A binder for this site on a GNAT family N-acetyltransferase has to deal with two kinds of surface. One is a β-strand edge, with exposed backbone groups and hydrophobic side chains nearby. The other is a helix crowded with acidic residues. The 74-residue minibinder here lays a strand along the first and a helix against the second. All structures and binding effects below are computed predictions, with no experimental measurement behind them.

Target: MDEELAAVLEPVLRDLRATCAVRPVVREERDDTIGELVMLYEPDGSGVGLVPRFGGSAAERTADFADQAQDWAVEALCAELRPAVWPECPDHPDSHPLAAGVVRGVAVWSCPRSRRVAARVGELGGPVMS

Starting binder: PRYFLLYLKARGRDREAVREAAREFLDEIRAALKSIDERTVERVKRKFERLMERFERRGGFNRVFYFRIRLDDE

Folding the sequences together gives this model.
């Protein structure tokens, strides 16, 4: 994985590891049609591909990966018979997940209802030590 | 193990176009997966339906959806 890709992806993987009830198996892979991608696998062997976006700022690319990782989290949580809401919105728990986006050049998780920024991508859950 | 690849590129926020694509895709799944057991077909259908619901809720995006769905039971 090139250094630039790793830098934009790592905050997303940290948030998954720190706050999602199910942890992905992460593998770099190559697809004949789309080229390089990062696969997140569910325990049943199905998976979601995080496909690199061409262009955009580092923040936009990180937010795009966060959005794709949310697709994986929903599927993984469903498979484990858990509430399929990740990340939880602190203001509206079990209602809607936070939405990834870019605010003032920073990749963030925001409440889609109020637009309030809950955390920077990579900083979910506050001071969580690994 | 055999996989079903679901690869979509989402553009715009046209809900009617999304519904039409979903209907066409489900018809293609039924036709293409006749030799696959019904439980597996239903699992693929449910994954696709969840994907389409999330896509509609987010509106249109300029991004891809890449799902690799295992067809063999564990």
């Amino acid at each position: 994985m090139d250094e630039e890709l790793a830098a934009v992806l790592e905050p997303v993987l940290r948030d998954l590891r720190a706050t999602c009830a199910v942890r992905p198996v992460v593998r770099e892979e190559r697809d004949d049609t789309i080229g390089e991608l990062v696969m997140l696998y569910e325990p049943d062997g199905s998976g979601v591909g995080l496909v690199p976006r061409f262009g955009g700022s580092a923040a936009e690319r990180t937010a795009d990966f966060a959005d794709q990782a949310q697709d994986w989290a929903v599927e993984a949580l469903c498979a484990e018979l858990r509430p399929a809401v990740w990340p939880e919105c602190p203001d509206h728990p079990d209602s809607h997940p936070l939405a990834a986006g870019v605010v003032r050049g920073v990749a963030v998780w925001s409440c889609p209802r109020s637009r309030r920024v809950a955390a920077r991508v990579g900083e979910l859950g506050g001071p969580v030590m690994s | 193990p055999r996989y079903f690849l679901l690869y979509l590129k989402a553009r715009g926020r046209d809900r009617e176009a999304v519904r039409e694509a979903a209907r066409e895709f489900l018809d293609e799944i039924r036709a293409a997966l006749k030799s696959i057991d019904e439980r597996t077909v239903e699992r693929v259908k449910r994954k696709f339906e969840r994907l389409m619901e999330r896509f509609e809720r987010r509106g249109g995006f300029n991004r891809v959806f890449y799902f690799r769905i295992r067809l063999d039971d564990e």

Each step tests a substitution against the baseline, the best design so far. The first is R63H, in the binder's second strand, where the arginine touches target Q68 and forms salt bridges with D67 and D71. Computed binding stays about level. Histidine makes no lasting contact, which suggests those bridges add little overall.

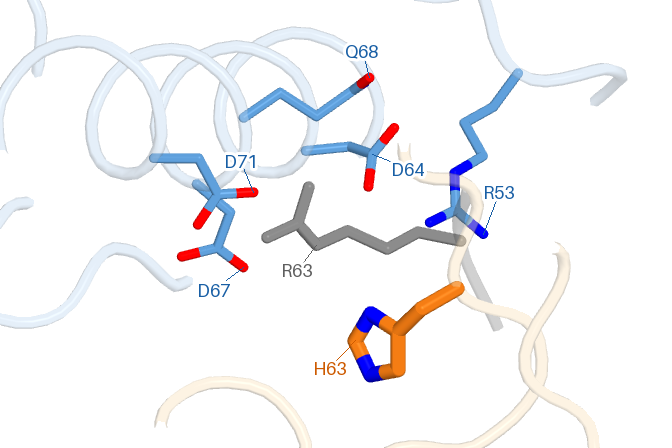
R63H near target D67, Q68 and D71, with the old side chain gray, the new one orange and target residues blue. Only one of the repeated predictions is pictured each time, with dashes for its possible hydrogen bonds; a bond that most other predictions lack is treated as absent in the text.

Y66A removes a tyrosine on the same strand that hydrogen-bonds to target D31, lies against I34, L37, M39 and G49, and pairs with the G49 backbone. This is predicted to weaken binding. Alanine makes only a backbone hydrogen bond, now to target G47, and the binder shifts. The ring probably anchors the strand by covering that hydrophobic patch.

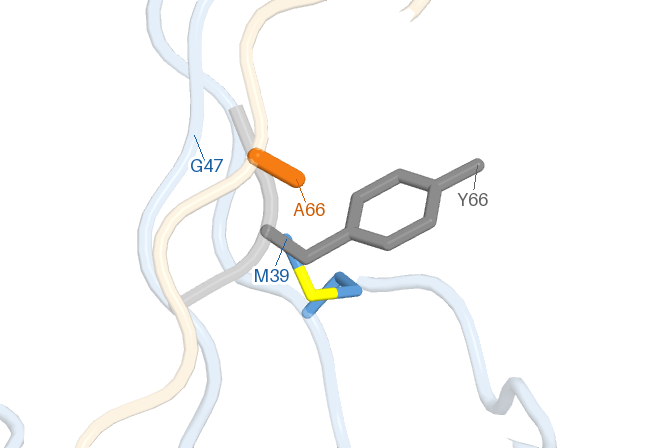
Y66A near target M39 and G47, with the old binder laid onto the new pose.

E74T alters the binder's final residue, which has no stable target contact. Expected affinity is essentially unchanged. Threonine makes none either, so the tail seems to matter little.

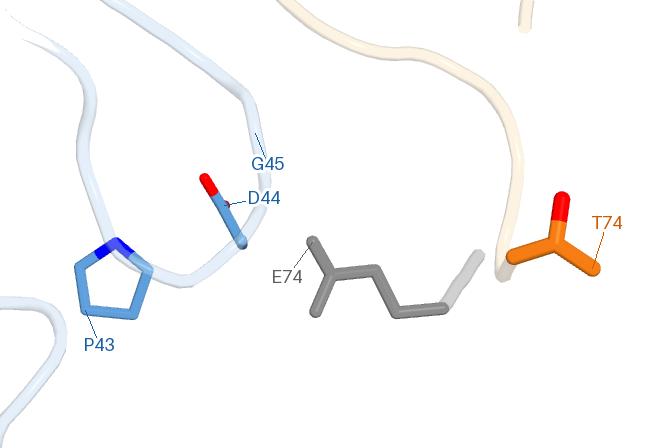
E74T with target P43, D44 and G45.

L6I changes a residue in the binder's first strand that also has no regular contact with the target. Computed binding goes up, and L6I joins the baseline. Isoleucine stays out of the interface, while binder R63 loses touch with target Q68. The contacts don't explain the gain, though β-branched residues generally suit strands and may steady the fold.

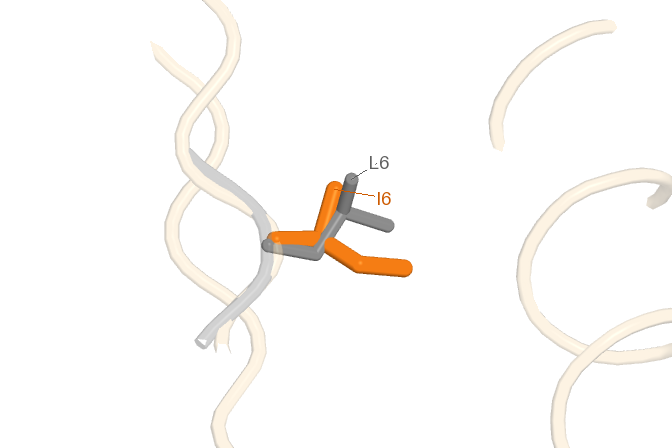
L6I, with no target residue close enough to draw.

F65K replaces a ring in the second strand that rests against target D71. Predicted affinity hardly moves. Lysine forms salt bridges with D67 and D71, while binder R63 gives up those partners and turns toward target V51, R53 and D64. One cation seems simply to take over from another.

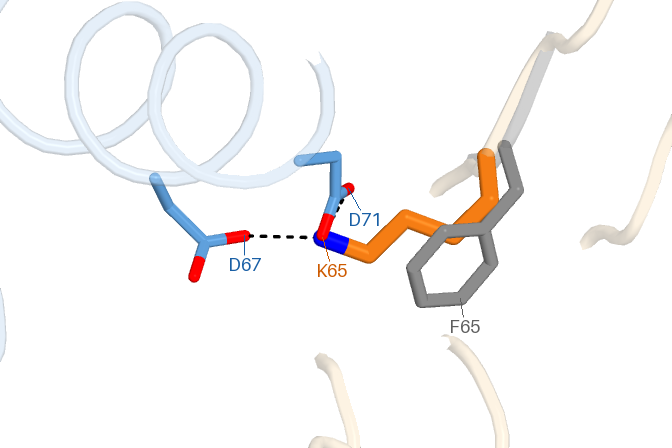
F65K with target D67 and D71.

Y7F takes the hydroxyl off a first-strand tyrosine that leans on target I34. The prediction shows no real change in binding. Phenylalanine keeps the contact, so the hydroxyl looks dispensable.

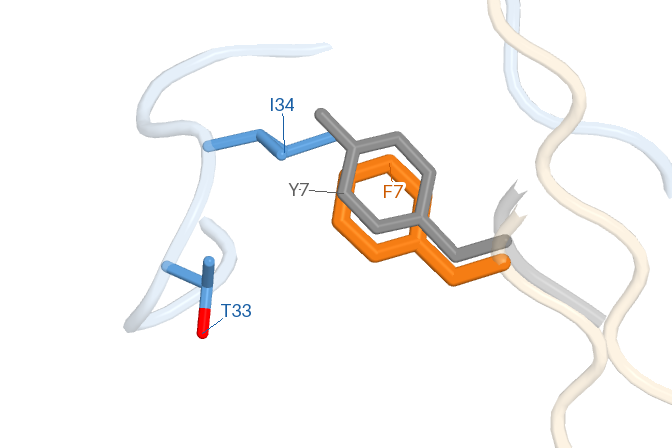
Y7F with target T33 and I34.

R50K is in the binder's second helix, where arginine forms a salt bridge with target E75 and lies against C78. It is expected to reduce affinity sharply. Lysine keeps the bridge but misses C78, and binder F67 loses contact with E75. Charge alone appears insufficient, and arginine's reach and flat guanidinium group may be what fits here.

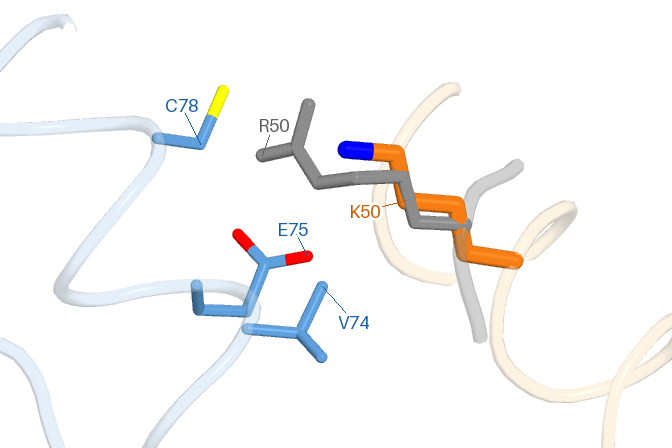
R50K with target V74, E75 and C78.

R63Q swaps out the arginine that, in this baseline, bridges to target D67 and D71. The substitution is predicted to strengthen binding and is carried forward with L6I. Glutamine holds no persistent target contact. Neither did histidine, which brought no gain on the earlier baseline, so the bridges look expendable but their loss doesn't explain the improvement.

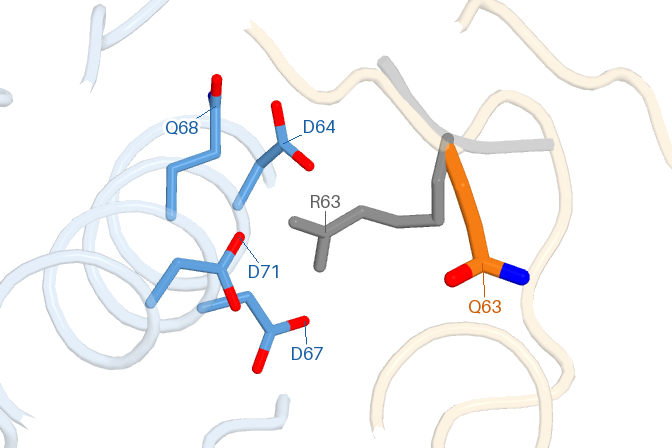
R63Q with target D64, D67, Q68 and D71.

Y7R puts a charge in place of the ring beside target I34. Computed binding goes down steeply. Arginine trades I34 for a salt bridge with D31, and the binder shifts, losing K47's bridges to target E42 and E75 and R50's contact with C78. Since phenylalanine is tolerated, the nonpolar ring is probably what is missed.

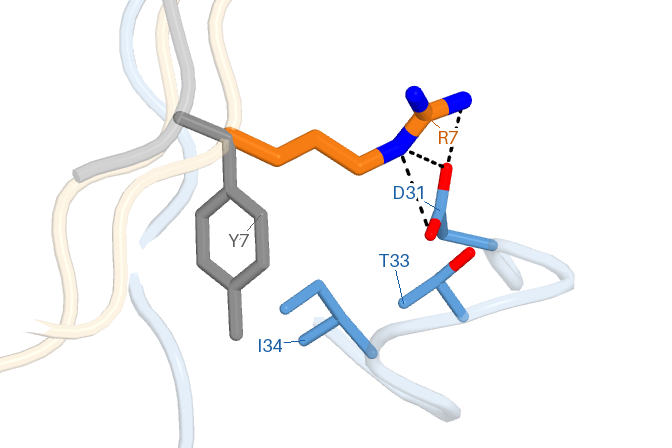
Y7R with target D31, T33 and I34.

G60N adds a side chain in the loop before the binder's second strand, where glycine has no sustained target contact. Weaker binding is predicted. Asparagine finds no partner, yet the pose moves and those same K47 and R50 contacts disappear. The loop may need glycine's backbone freedom.

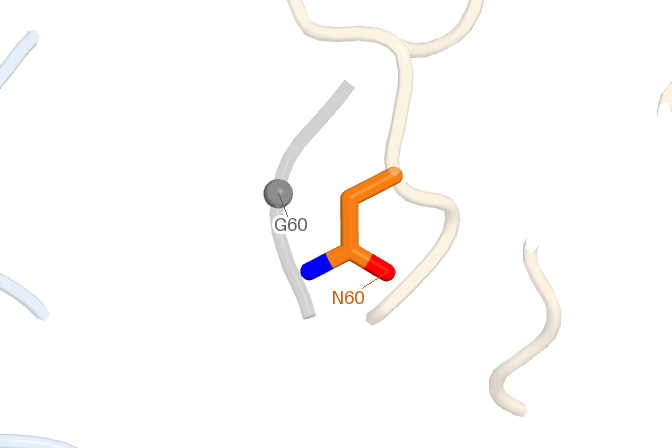
G60N with the old binder laid onto the new pose and no target residue close enough to draw.

R70H changes a second-strand arginine that sits against target G45 and makes a backbone hydrogen bond with S46. It is expected to reduce affinity. Histidine keeps both interactions and also touches D44, so the contacts offer no clear cause. Less positive charge near an acidic surface is one possibility.

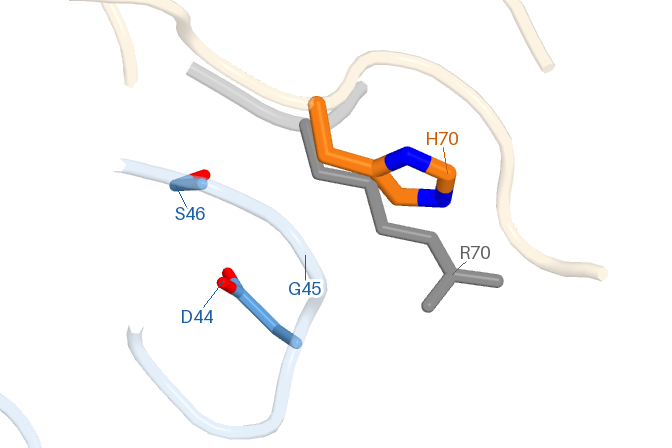
R70H with target D44, G45 and S46.

R68V replaces a second-strand arginine that forms a salt bridge with target E29, hydrogen-bonds to Y41, lies along M39 and pairs with the G47 backbone. The result is a large drop in computed binding. Only the backbone bond survives, and binder F67 loses contact with target D71. Valine suits strands, but it is apparently too short and nonpolar for the jobs arginine does.

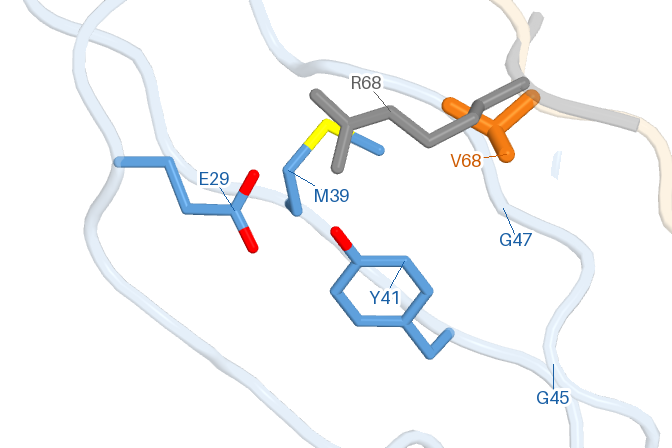
R68V with target E29, M39, Y41, G45 and G47.

Next door, I69E changes a residue that only grazes target S46. This is predicted to weaken binding. Glutamate makes the same marginal contact, but the binder moves, shedding K47's salt bridges and R50's contact with C78. The acid may disturb the binder's own packing or be repelled by the target.

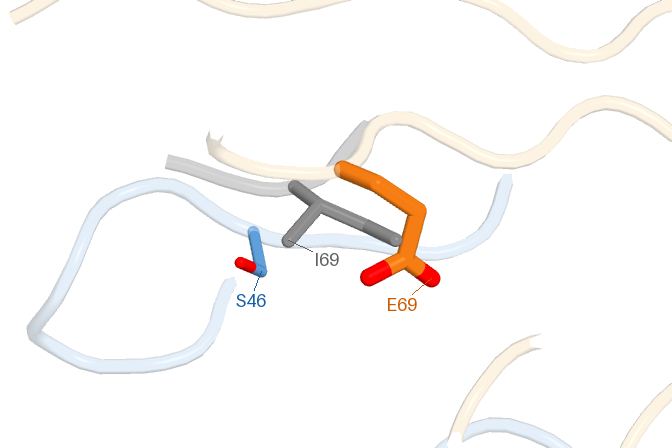
I69E with target S46.

R54H returns to the second helix, where the arginine touches target V74 and bridges to D71 and E75. Expected affinity holds roughly steady. Histidine still touches D71 and V74 and hydrogen-bonds to D71. Binder R50 loses its bridge to E75, but R13 and K47 gain bridges to target D67 and D44, which may compensate.

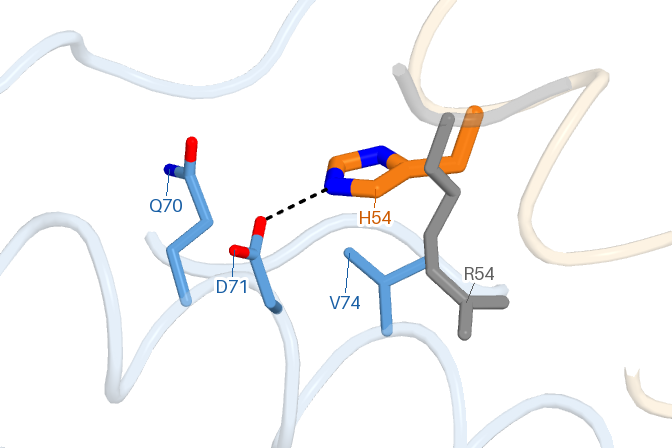
R54H near target Q70, D71 and V74, with the old binder laid onto the new pose.

F67Y adds a hydroxyl to the second-strand ring that sits among target V48, D71 and E75. It is expected to enhance affinity, and the baseline becomes L6I+R63Q+F67Y. Tyrosine keeps the same neighbors, while binder R54 loses contact with V74. A more polar ring may suit this partly acidic spot, although no new hydrogen bond appears to confirm that.

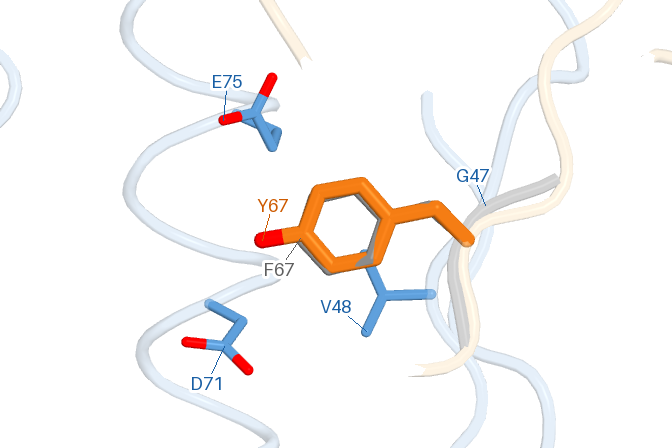
F67Y with target G47, V48, D71 and E75.

Y7R is now tested on this baseline, again replacing the ring against target I34. Computed binding goes down, though less severely than before. Arginine bridges to D31 and hydrogen-bonds to T33, while binder F65 and Y67 lose contact with target D71. The new polar interactions seem a poor exchange for covering I34.

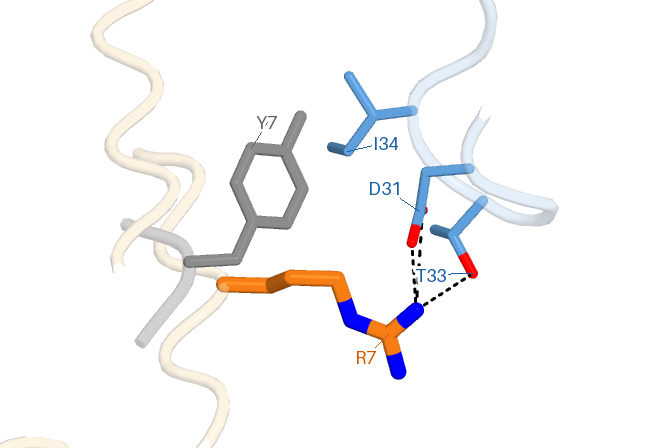
Y7R with target D31, T33 and I34.

G60N is also repeated, at the loop glycine with no target partner. It is predicted to weaken binding here too. Asparagine again stays out of the interface, this time with no notable shift in pose, which points tentatively to a cost within the loop itself.

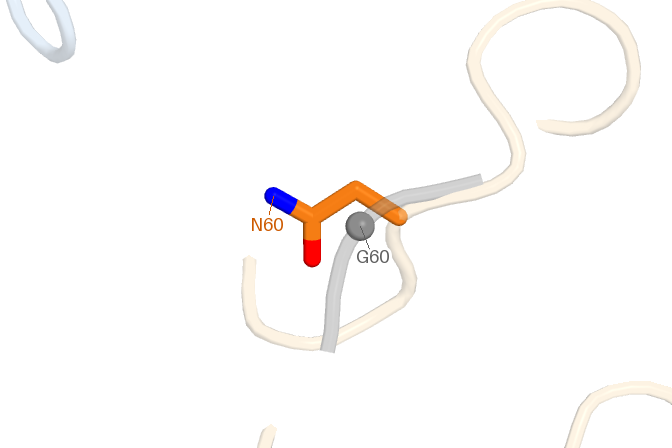
G60N, with no target residue close enough to draw.

The best design overall is L6I+R63Q+F67Y. It is predicted to bind far better than the starting design, with a confidently modelled interface.

Final binder: PRYFLIYLKARGRDREAVREAAREFLDEIRAALKSIDERTVERVKRKFERLMERFERRGGFNQVFYYRIRLDDE

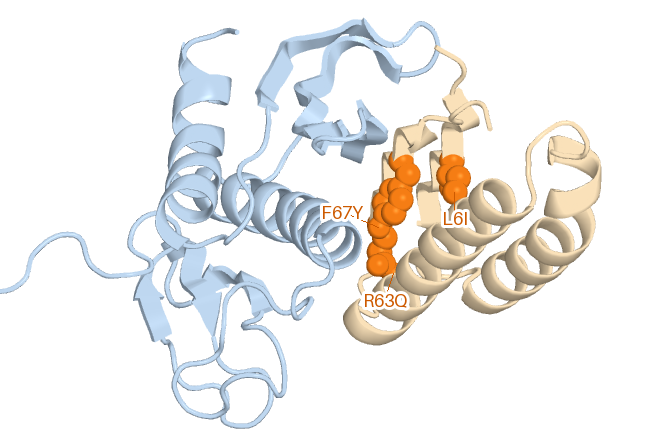
The whole final complex, with the target pale blue, the binder pale orange and the side chains that differ from the start as orange spheres.

For this target, the predictions favor a binder strand that pairs with the backbone at G47 and G49 and carries large side chains. Binder Y66 covers the patch around target I34, L37 and M39, and R68 reaches E29 and Y41. Tyrosine is preferred to phenylalanine at binder position 67, and arginine to histidine at 70. Position 7 does well with either tyrosine or phenylalanine against target I34. On the helix, position 50 needs arginine rather than lysine to meet target E75 and C78, and K47's bridges to E42 and E75 vanish in several of the poorer designs.

Elsewhere, the acidic surface does not reward every positive charge in these models. Binder position 63 does better with glutamine, 54 accepts histidine, and lysine at 65 adds nothing evident. Among residues with little or no target contact, the predictions favor isoleucine at 6, glycine at 60 and no glutamate at 69. They argue against shrinking Y66 or R68, and against trading the ring at 7 for a salt bridge.